# Fitting a helical minibinder to a phasin domain

How do you cover a long, greasy protein surface while still satisfying the polar groups scattered along it? That was the problem posed by this site on a phasin domain-containing protein, whose helices displayed aromatic rings and leucines interspersed with asparagines and a few charges.

The target sequence: MSAQFENRFTSQFASAAARANQLALETLEQNINATSSFFGEFAQARDLGAYQTLWPKGLQVARDNLERLASVNQEVVGLGLKMSSELGQFTRQQFDTGSETAGAAGKTRRT

The starting binder, 68 residues long: HHHHPSEEEREIEKLRRPIGVIMPIMIAVNLAFARAVEEAGHHHHEAARRVREAIEAAREALDELESL

This is the structural model for those sequences.
Amino acid sequence: MSAQFENRFTSQFASAAARANQLALETLEQNINATSSFFGEFAQARDLGAYQTLWPKGLQVARDNLERLASVNQEVVGLGLKMSSELGQFTRQQFDTGSETAGAAGKTRRT
Amino acid sequence: HHHHPSEEEREIEKLRRPIGVIMPIMIAVNLAFARAVEEAGHHHHEAARRVREAIEAAREALDELESL
Repeated sequence: MSAQFENRFTSQFASAAARANQLALETLEQNINATSSFFGEFAQARDLGAYQTLWPKGLQVARDNLERLASVNQEVVGLGLKMSSELGQFTRQQFDTGSETAGAAGKTRRT
Repeated sequence: HHHHPSEEEREIEKLRRPIGVIMPIMIAVNLAFARAVEEAGHHHHEAARRVREAIEAAREALDELESL
């Protein structure tokens, strides 16, 4: 029950946290790139045929993004990631209204 | 009875509105996940549970949009 034993556990958590952070940042980059690409196409759409193509594509991009997050979250379940309950509330508000309350829930955007 | 907007214009609006909602849903989930990663190391089990709940809420929202 030495301090060395506790230090080994602390070191293991720090290493796992660094690996989880790197994996999460890579996943966020992939999600941001896919989302930005899709909404670039959406911004350029001009006719019904374009929107008919974009609709299933947009759903697939969103579902792929969620799957990437779910996969990383499973990887790091024992690594100490935390998410505030405000995410669920913010998501519901955006679905309903596109409200400006996102800043109030977790701190304002840096705009 | 021919004073209605064209069917094409109505179909476009039916698609643009829900497509436009997908973006803020994805921004919100990605942002909350990024915040959870920054807070890692304090309450890792609770953070993982909250991420799962947020992902499920987003899936339910996407399912609702698809059912339109």

Every structure and effect described here was computed by a predictive model, and none was measured.

The binder laid two helices against the site. The first ran from the target's L48, Y51 and W55 to its A24 and L28, and the second followed the target helix carrying R63, L66 and N73. Each variant was made from the best design so far, which we will call the baseline.

## R16->F and A61->I

Binder R16, in the first helix, rested against target F42 and Y51 and hydrogen-bonded to the tyrosine. Binder A61, in the second helix, had no regular partner on the target.

Introduced into the baseline, these mutations produced a large loss in predicted binding. The binder could no longer be placed reliably. Losing the arginine's hydrogen bond was a plausible cause, although A61->I may have contributed.

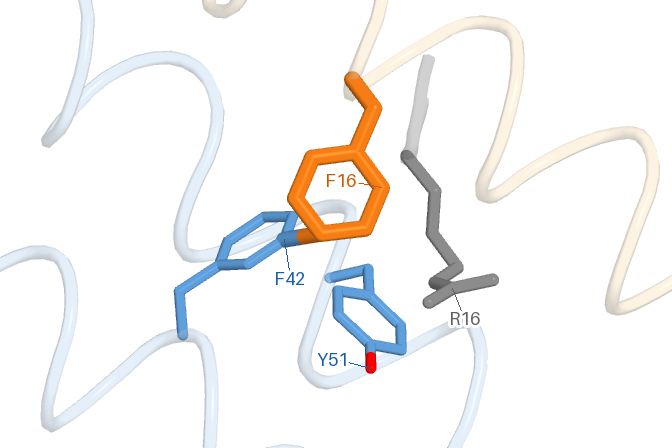
R16->F beside target F42 and Y51, with the old side chain in gray, the new one in orange and target residues in blue. Only one of the repeated predictions is pictured each time, with dashes for its possible hydrogen bonds; a bond that most other predictions lack is treated as absent in the text.

## P18->I

Binder P18 sat within the first helix, against target W55. Predicted binding by the P18->I variant surpassed that of the baseline, and the mutation was carried forward.

The isoleucine only grazed W55, but the binder shifted. Its M23 gained target F38 and F42, while its M26 exchanged target L66 for T35. Proline lacks the backbone NH that a helix uses for hydrogen bonding, so replacing it may have let the helix settle better into the site.

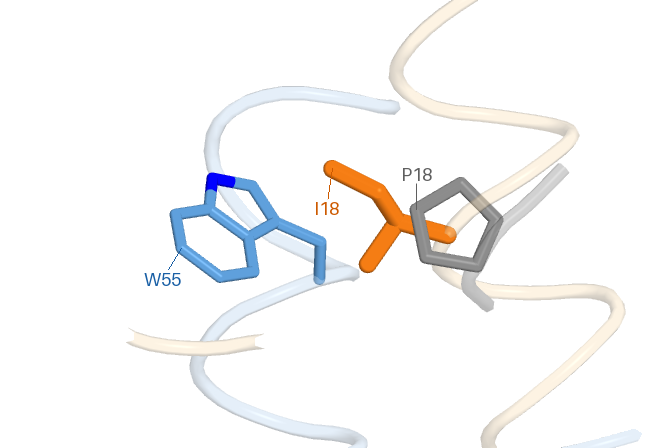
P18->I beside target W55.

## F33->H

Binder F33, late in the first helix, lay among target A24, L28, L69 and V72. The binder bearing F33->H was predicted to perform like the baseline, and it was not kept.

Histidine retained target L28 and L69, added T27 and hydrogen-bonded to the backbone of A24. That bond may have compensated for a less hydrophobic ring.

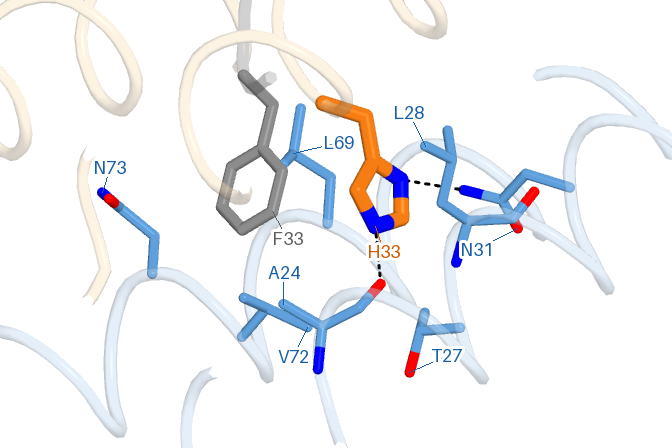
F33->H among target A24, T27, L28, L69 and V72.

## I12->V

Early in the first helix, binder I12 touched target L48 and Y51. The computed call for I12->V was that binding stayed flat.

Valine reached both residues, suggesting that isoleucine's extra carbon was dispensable. The baseline kept I12.

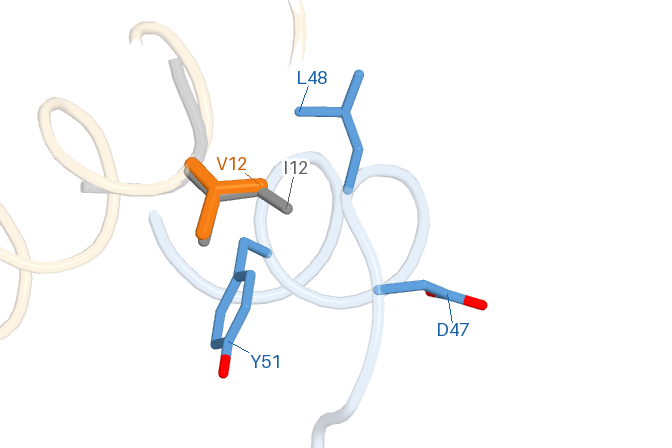
I12->V near target D47, L48 and Y51.

## E8->D and I55->V

Binder E8 leaned on target L48, while I55, in the binder's second helix, met target L66, L69 and A70. When binding was modelled with both shortened, the result was parity with the baseline, which stood.

D8 still reached target L48, but V55 held only L66. The binder moved, and its N30 gained a hydrogen bond to target T35, perhaps offsetting the lost packing.

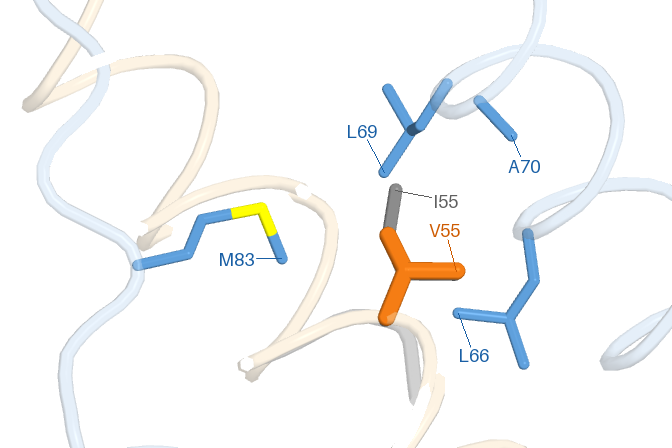
I55->V near target L66, L69 and A70, with the old binder superimposed on the new pose.

## N30->Y and R59->V

Binder N30, in the first helix, touched target L28 and hydrogen-bonded to N31. Binder R59, in the second, only brushed target R63 and L66. Together, the mutations produced a loss in predicted binding and were dropped.

The tyrosine reached target L69 and hydrogen-bonded to T35, N65 and the backbone of N31. Yet binder M23 lost target F38 and F42, and binder M26 lost target T35, the very contacts that had arrived with P18->I. The bulky ring may have won local bonds at its neighbors' expense, though its effect was not separated from that of R59->V.

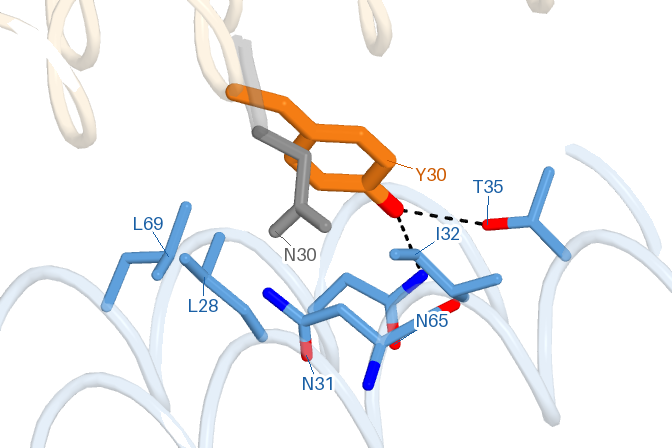
N30->Y among target L28, N31, T35, N65 and L69.

## I12->L and R16->I

These binder residues shared target Y51, with I12 also touching target L48 and R16 touching F42. Predicted binding by the double variant trailed far behind that of the baseline.

Each new side chain contacted only Y51, and the hydrogen bond to it was gone. Hydrophobic character alone seemed insufficient here, presumably because shape and reach mattered too. Either mutation could have contributed.

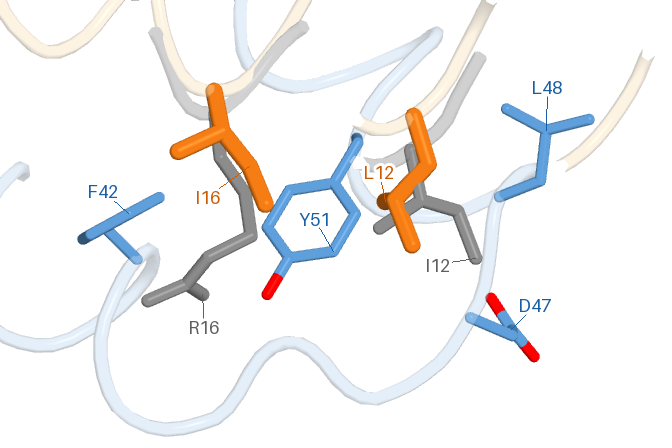
I12->L and R16->I near target F42, L48 and Y51.

## F33->I and H45->R

Binder F33 occupied the patch around target L28 and L69, while binder H45, near the start of the second helix, made no lasting contact. In the prediction, the binder bearing both mutations performed like the baseline, and neither was retained.

I33 met target L28, N31 and L69 in a shifted pose. Binder A48 lost its backbone hydrogen bond to target N73, while binder N30 gained a bond to target T35. An aromatic ring at position 33 appeared to be optional.

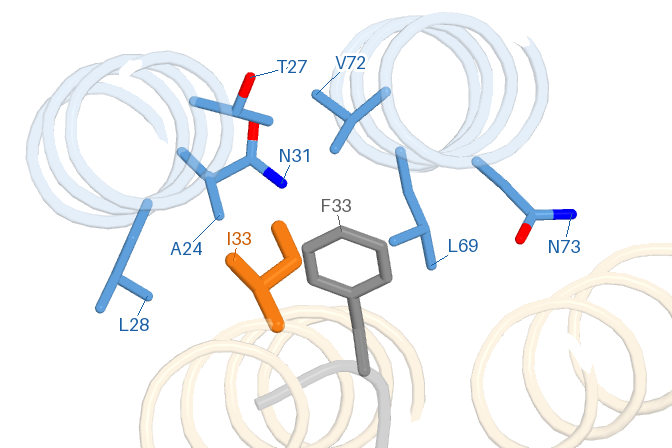
F33->I among target A24, L28, N31 and L69.

## I12->L and M23->R

Binder I12 lay against target L48 and Y51, and M23, midway along the same helix, nestled among target F38, F39 and F42. The call for this pair was that predicted binding went down.

L12 kept only target Y51, and R23 only F39. A charged group would be a poor match for a phenylalanine cluster, but the leucine's lost contact could also have mattered.

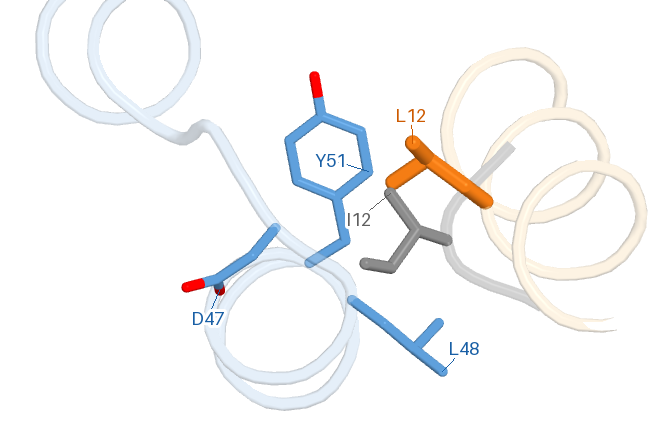
I12->L near target D47, L48 and Y51.

## A54->F

Binder A54, in the second helix, had no consistent contact with the target. Binding was computed for A54->F and came out level with the baseline, so alanine stayed.

The ring just skimmed target L66, probably burying too little surface to help.

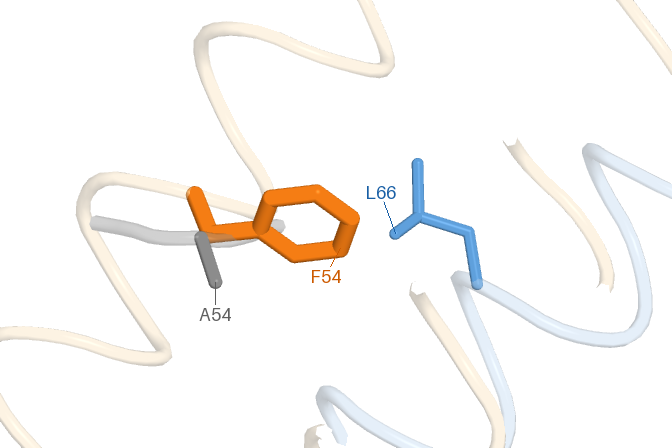
A54->F beside target L66.

## E11->D and A47->I

Binder E11 rested on target L48, while A47, in the binder's second helix, had no stable partner. Introducing these mutations into the baseline produced a loss in modelled binding.

The shorter aspartate scarcely reached L48, and I47 found no partner either. Reduced packing or aspartate's weaker preference for helices might explain the loss, but a cost from I47 could not be excluded.

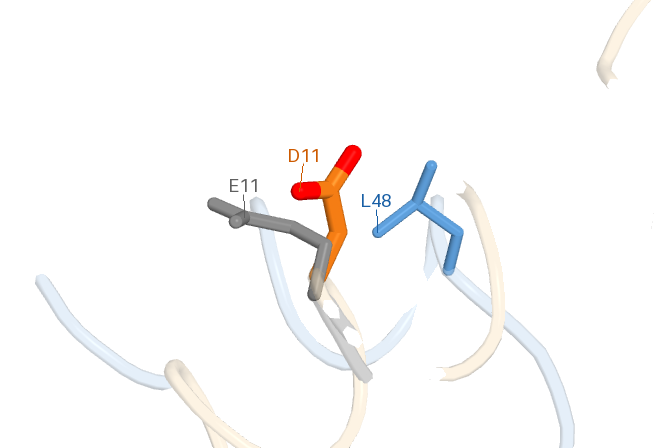
E11->D beside target L48.

## V37->I

Toward the end of the first helix, binder V37 touched target A24. Predicted binding by the V37->I variant resembled that of the baseline, which remained in place.

Isoleucine made the same contact, so its added carbon apparently found nothing further to cover.

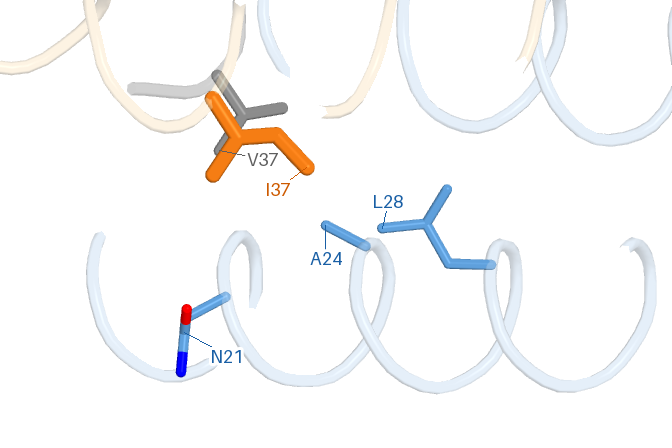
V37->I near target N21, A24 and L28.

## R16->P and M26->L

Binder R16 supplied the hydrogen bond to target Y51, and binder M26 reached among target T35, F38, G58, V61 and A62. The binder bearing both mutations was predicted to underperform the baseline by a wide margin.

No dependable arrangement of the complex emerged. Proline would remove the arginine's contacts and could distort the helix, while branched leucine might fit poorly where flexible methionine had been. This variant could not distinguish those explanations.

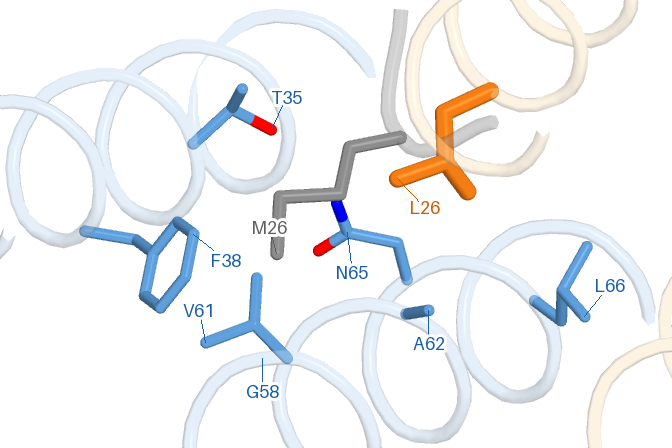
M26->L among target T35, F38, G58, V61 and A62.

## H45->L

Binder H45 had no persistent hold on the target. For H45->L, the computed verdict was flat binding, and the baseline was unchanged.

Leucine did reach target V77 and L81. Extra hydrophobic contact at this edge of the site seemed to be worth little.

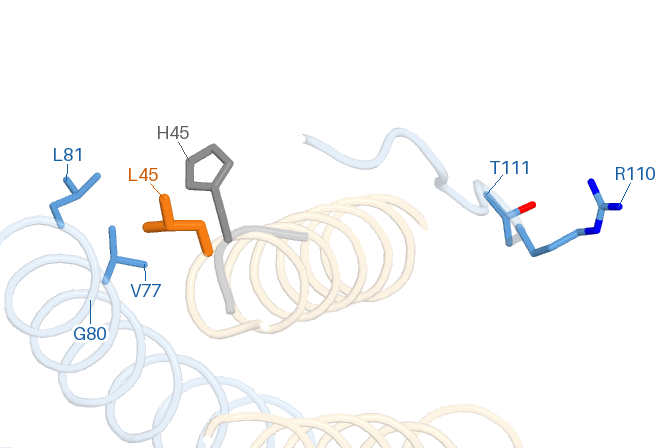
H45->L near target V77, G80 and L81.

## A34->S

Binder A34, in the first helix, sat against target L28. Modelling the binding of A34->S gave parity with the baseline, and the mutation was set aside.

Serine made only glancing contact with L28, which suggested that this small patch of packing contributed little.

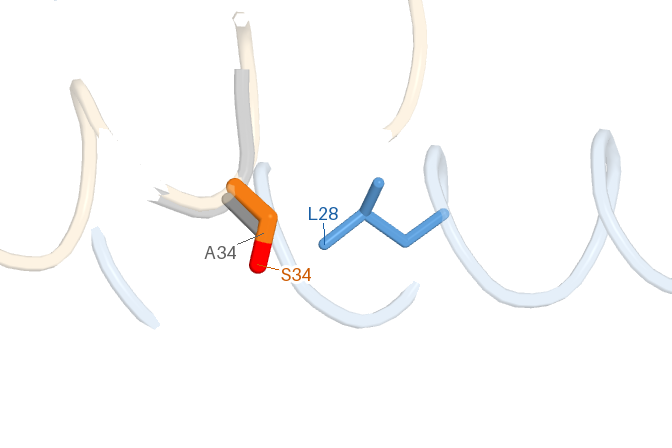
A34->S beside target L28.

## N30->A and A48->Q

Binder N30 hydrogen-bonded to target N31, and binder A48, in the second helix, shared a backbone hydrogen bond with target N73. Placed in the baseline, the two mutations produced a large loss in predicted binding.

Q48 kept its bond and added packing against target N73, V76 and V77. A30 lost the bond to N31 and only brushed target L28 and L69. Binder M23 and M26 both lost target F38, and M23 also lost F42. Because the N31 bond had vanished without penalty in F33->H, the lost packing seemed the likelier cause, although neither mutation was tested alone.

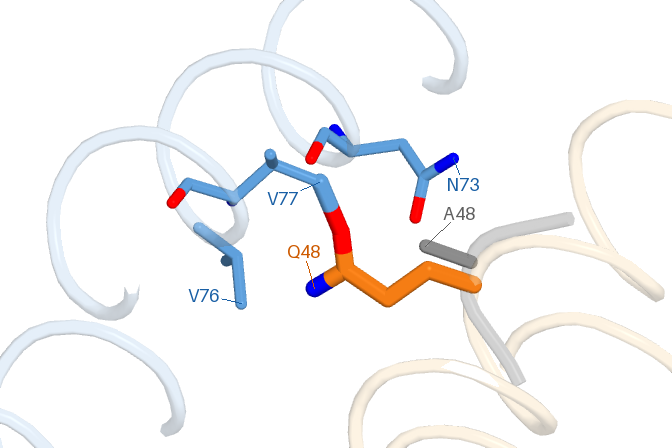
A48->Q near target N73, V76 and V77.

## A58->D

Binder A58, in the second helix, faced target L66. Computed binding by the A58->D variant trailed that of the baseline.

Aspartate still touched the leucine. Pressing a carboxylate against hydrocarbon probably cost it hydration without offering a polar partner in return.

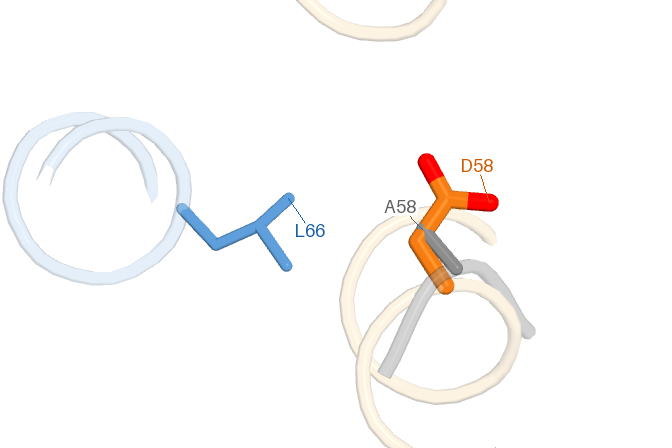
A58->D beside target L66.

## I12->W

Binder I12 fitted against target L48 and Y51. The binder bearing I12->W greatly underperformed the baseline in the prediction.

Its position on the target became uncertain, leaving no contacts to interpret. Since valine had been tolerated, the simplest inference was that tryptophan was too large for the space.

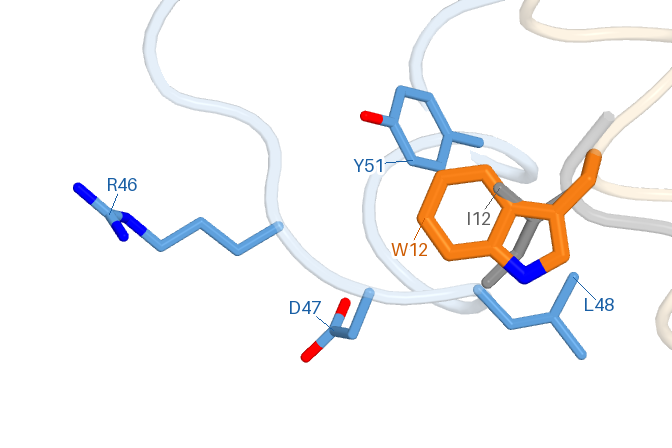
I12->W near target R46, D47, L48 and Y51, with the variant superimposed on the earlier design's pose.

## H43->D and H45->E

Binder H43 lay in the loop between the helices, and H45 just inside the second helix. Neither engaged the target consistently. The call for this pair was that predicted binding went sharply up, and it became the baseline.

E45 touched target L81 and binder A48 gained target V77, while D43 remained without a regular partner. These contacts hardly explained so large a gain, since leucine at position 45 had reached L81 without benefit. Acidic residues can stabilize the start of a helix, and the added negative charge may also have improved longer-range electrostatics. The credit belonged to the pair.

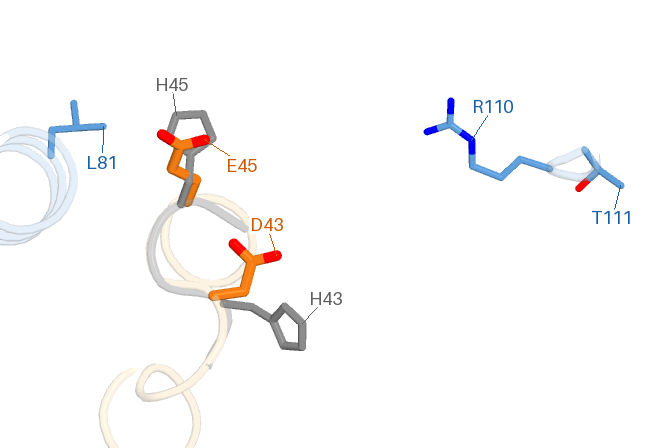
H43->D and H45->E with target L81, R110 and T111.

## P18->I, H43->D and H45->E together

The best design carried these three mutations. Its predicted binding was far better than that of the starting binder, and its interface was modelled with confidence.

The final sequence: HHHHPSEEEREIEKLRRIIGVIMPIMIAVNLAFARAVEEAGHDHEEAARRVREAIEAAREALDELESL

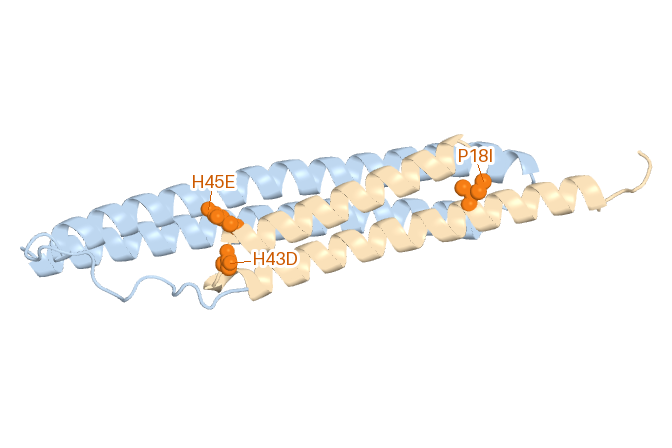
The whole final complex, with the target in pale blue, the binder in pale orange and side chains that differ from the start as orange spheres.

So what did this target want from a binder? The predictions favored a hydrophobic face on the first helix, with binder L15, I19, I22, M23 and M26 covering the region around target F38, F42 and W55, and isoleucine in preference to proline at position 18. They favored compact isoleucine or valine at 12, and arginine at 16 against target Y51. Every variant that replaced binder R16, M23, M26 or N30 fared worse, though each also carried a second mutation. Positions 33, 34 and 37 were more forgiving.

On the second helix, the favored design placed I55, A58 and L62 along the target's hydrophobic stripe, flanked by salt bridges from binder R59 to target E67 and from binder D63 and E66 to target R63. It also carried the acidic pair at 43 and 45.

The predictions argued against great bulk at 12 and a carboxylate at 58, and more tentatively against charge at 23 or a large change in size at 30. Added contacts alone were no guarantee of improvement, least of all when the binder's methionines lost their packing against the target's phenylalanines.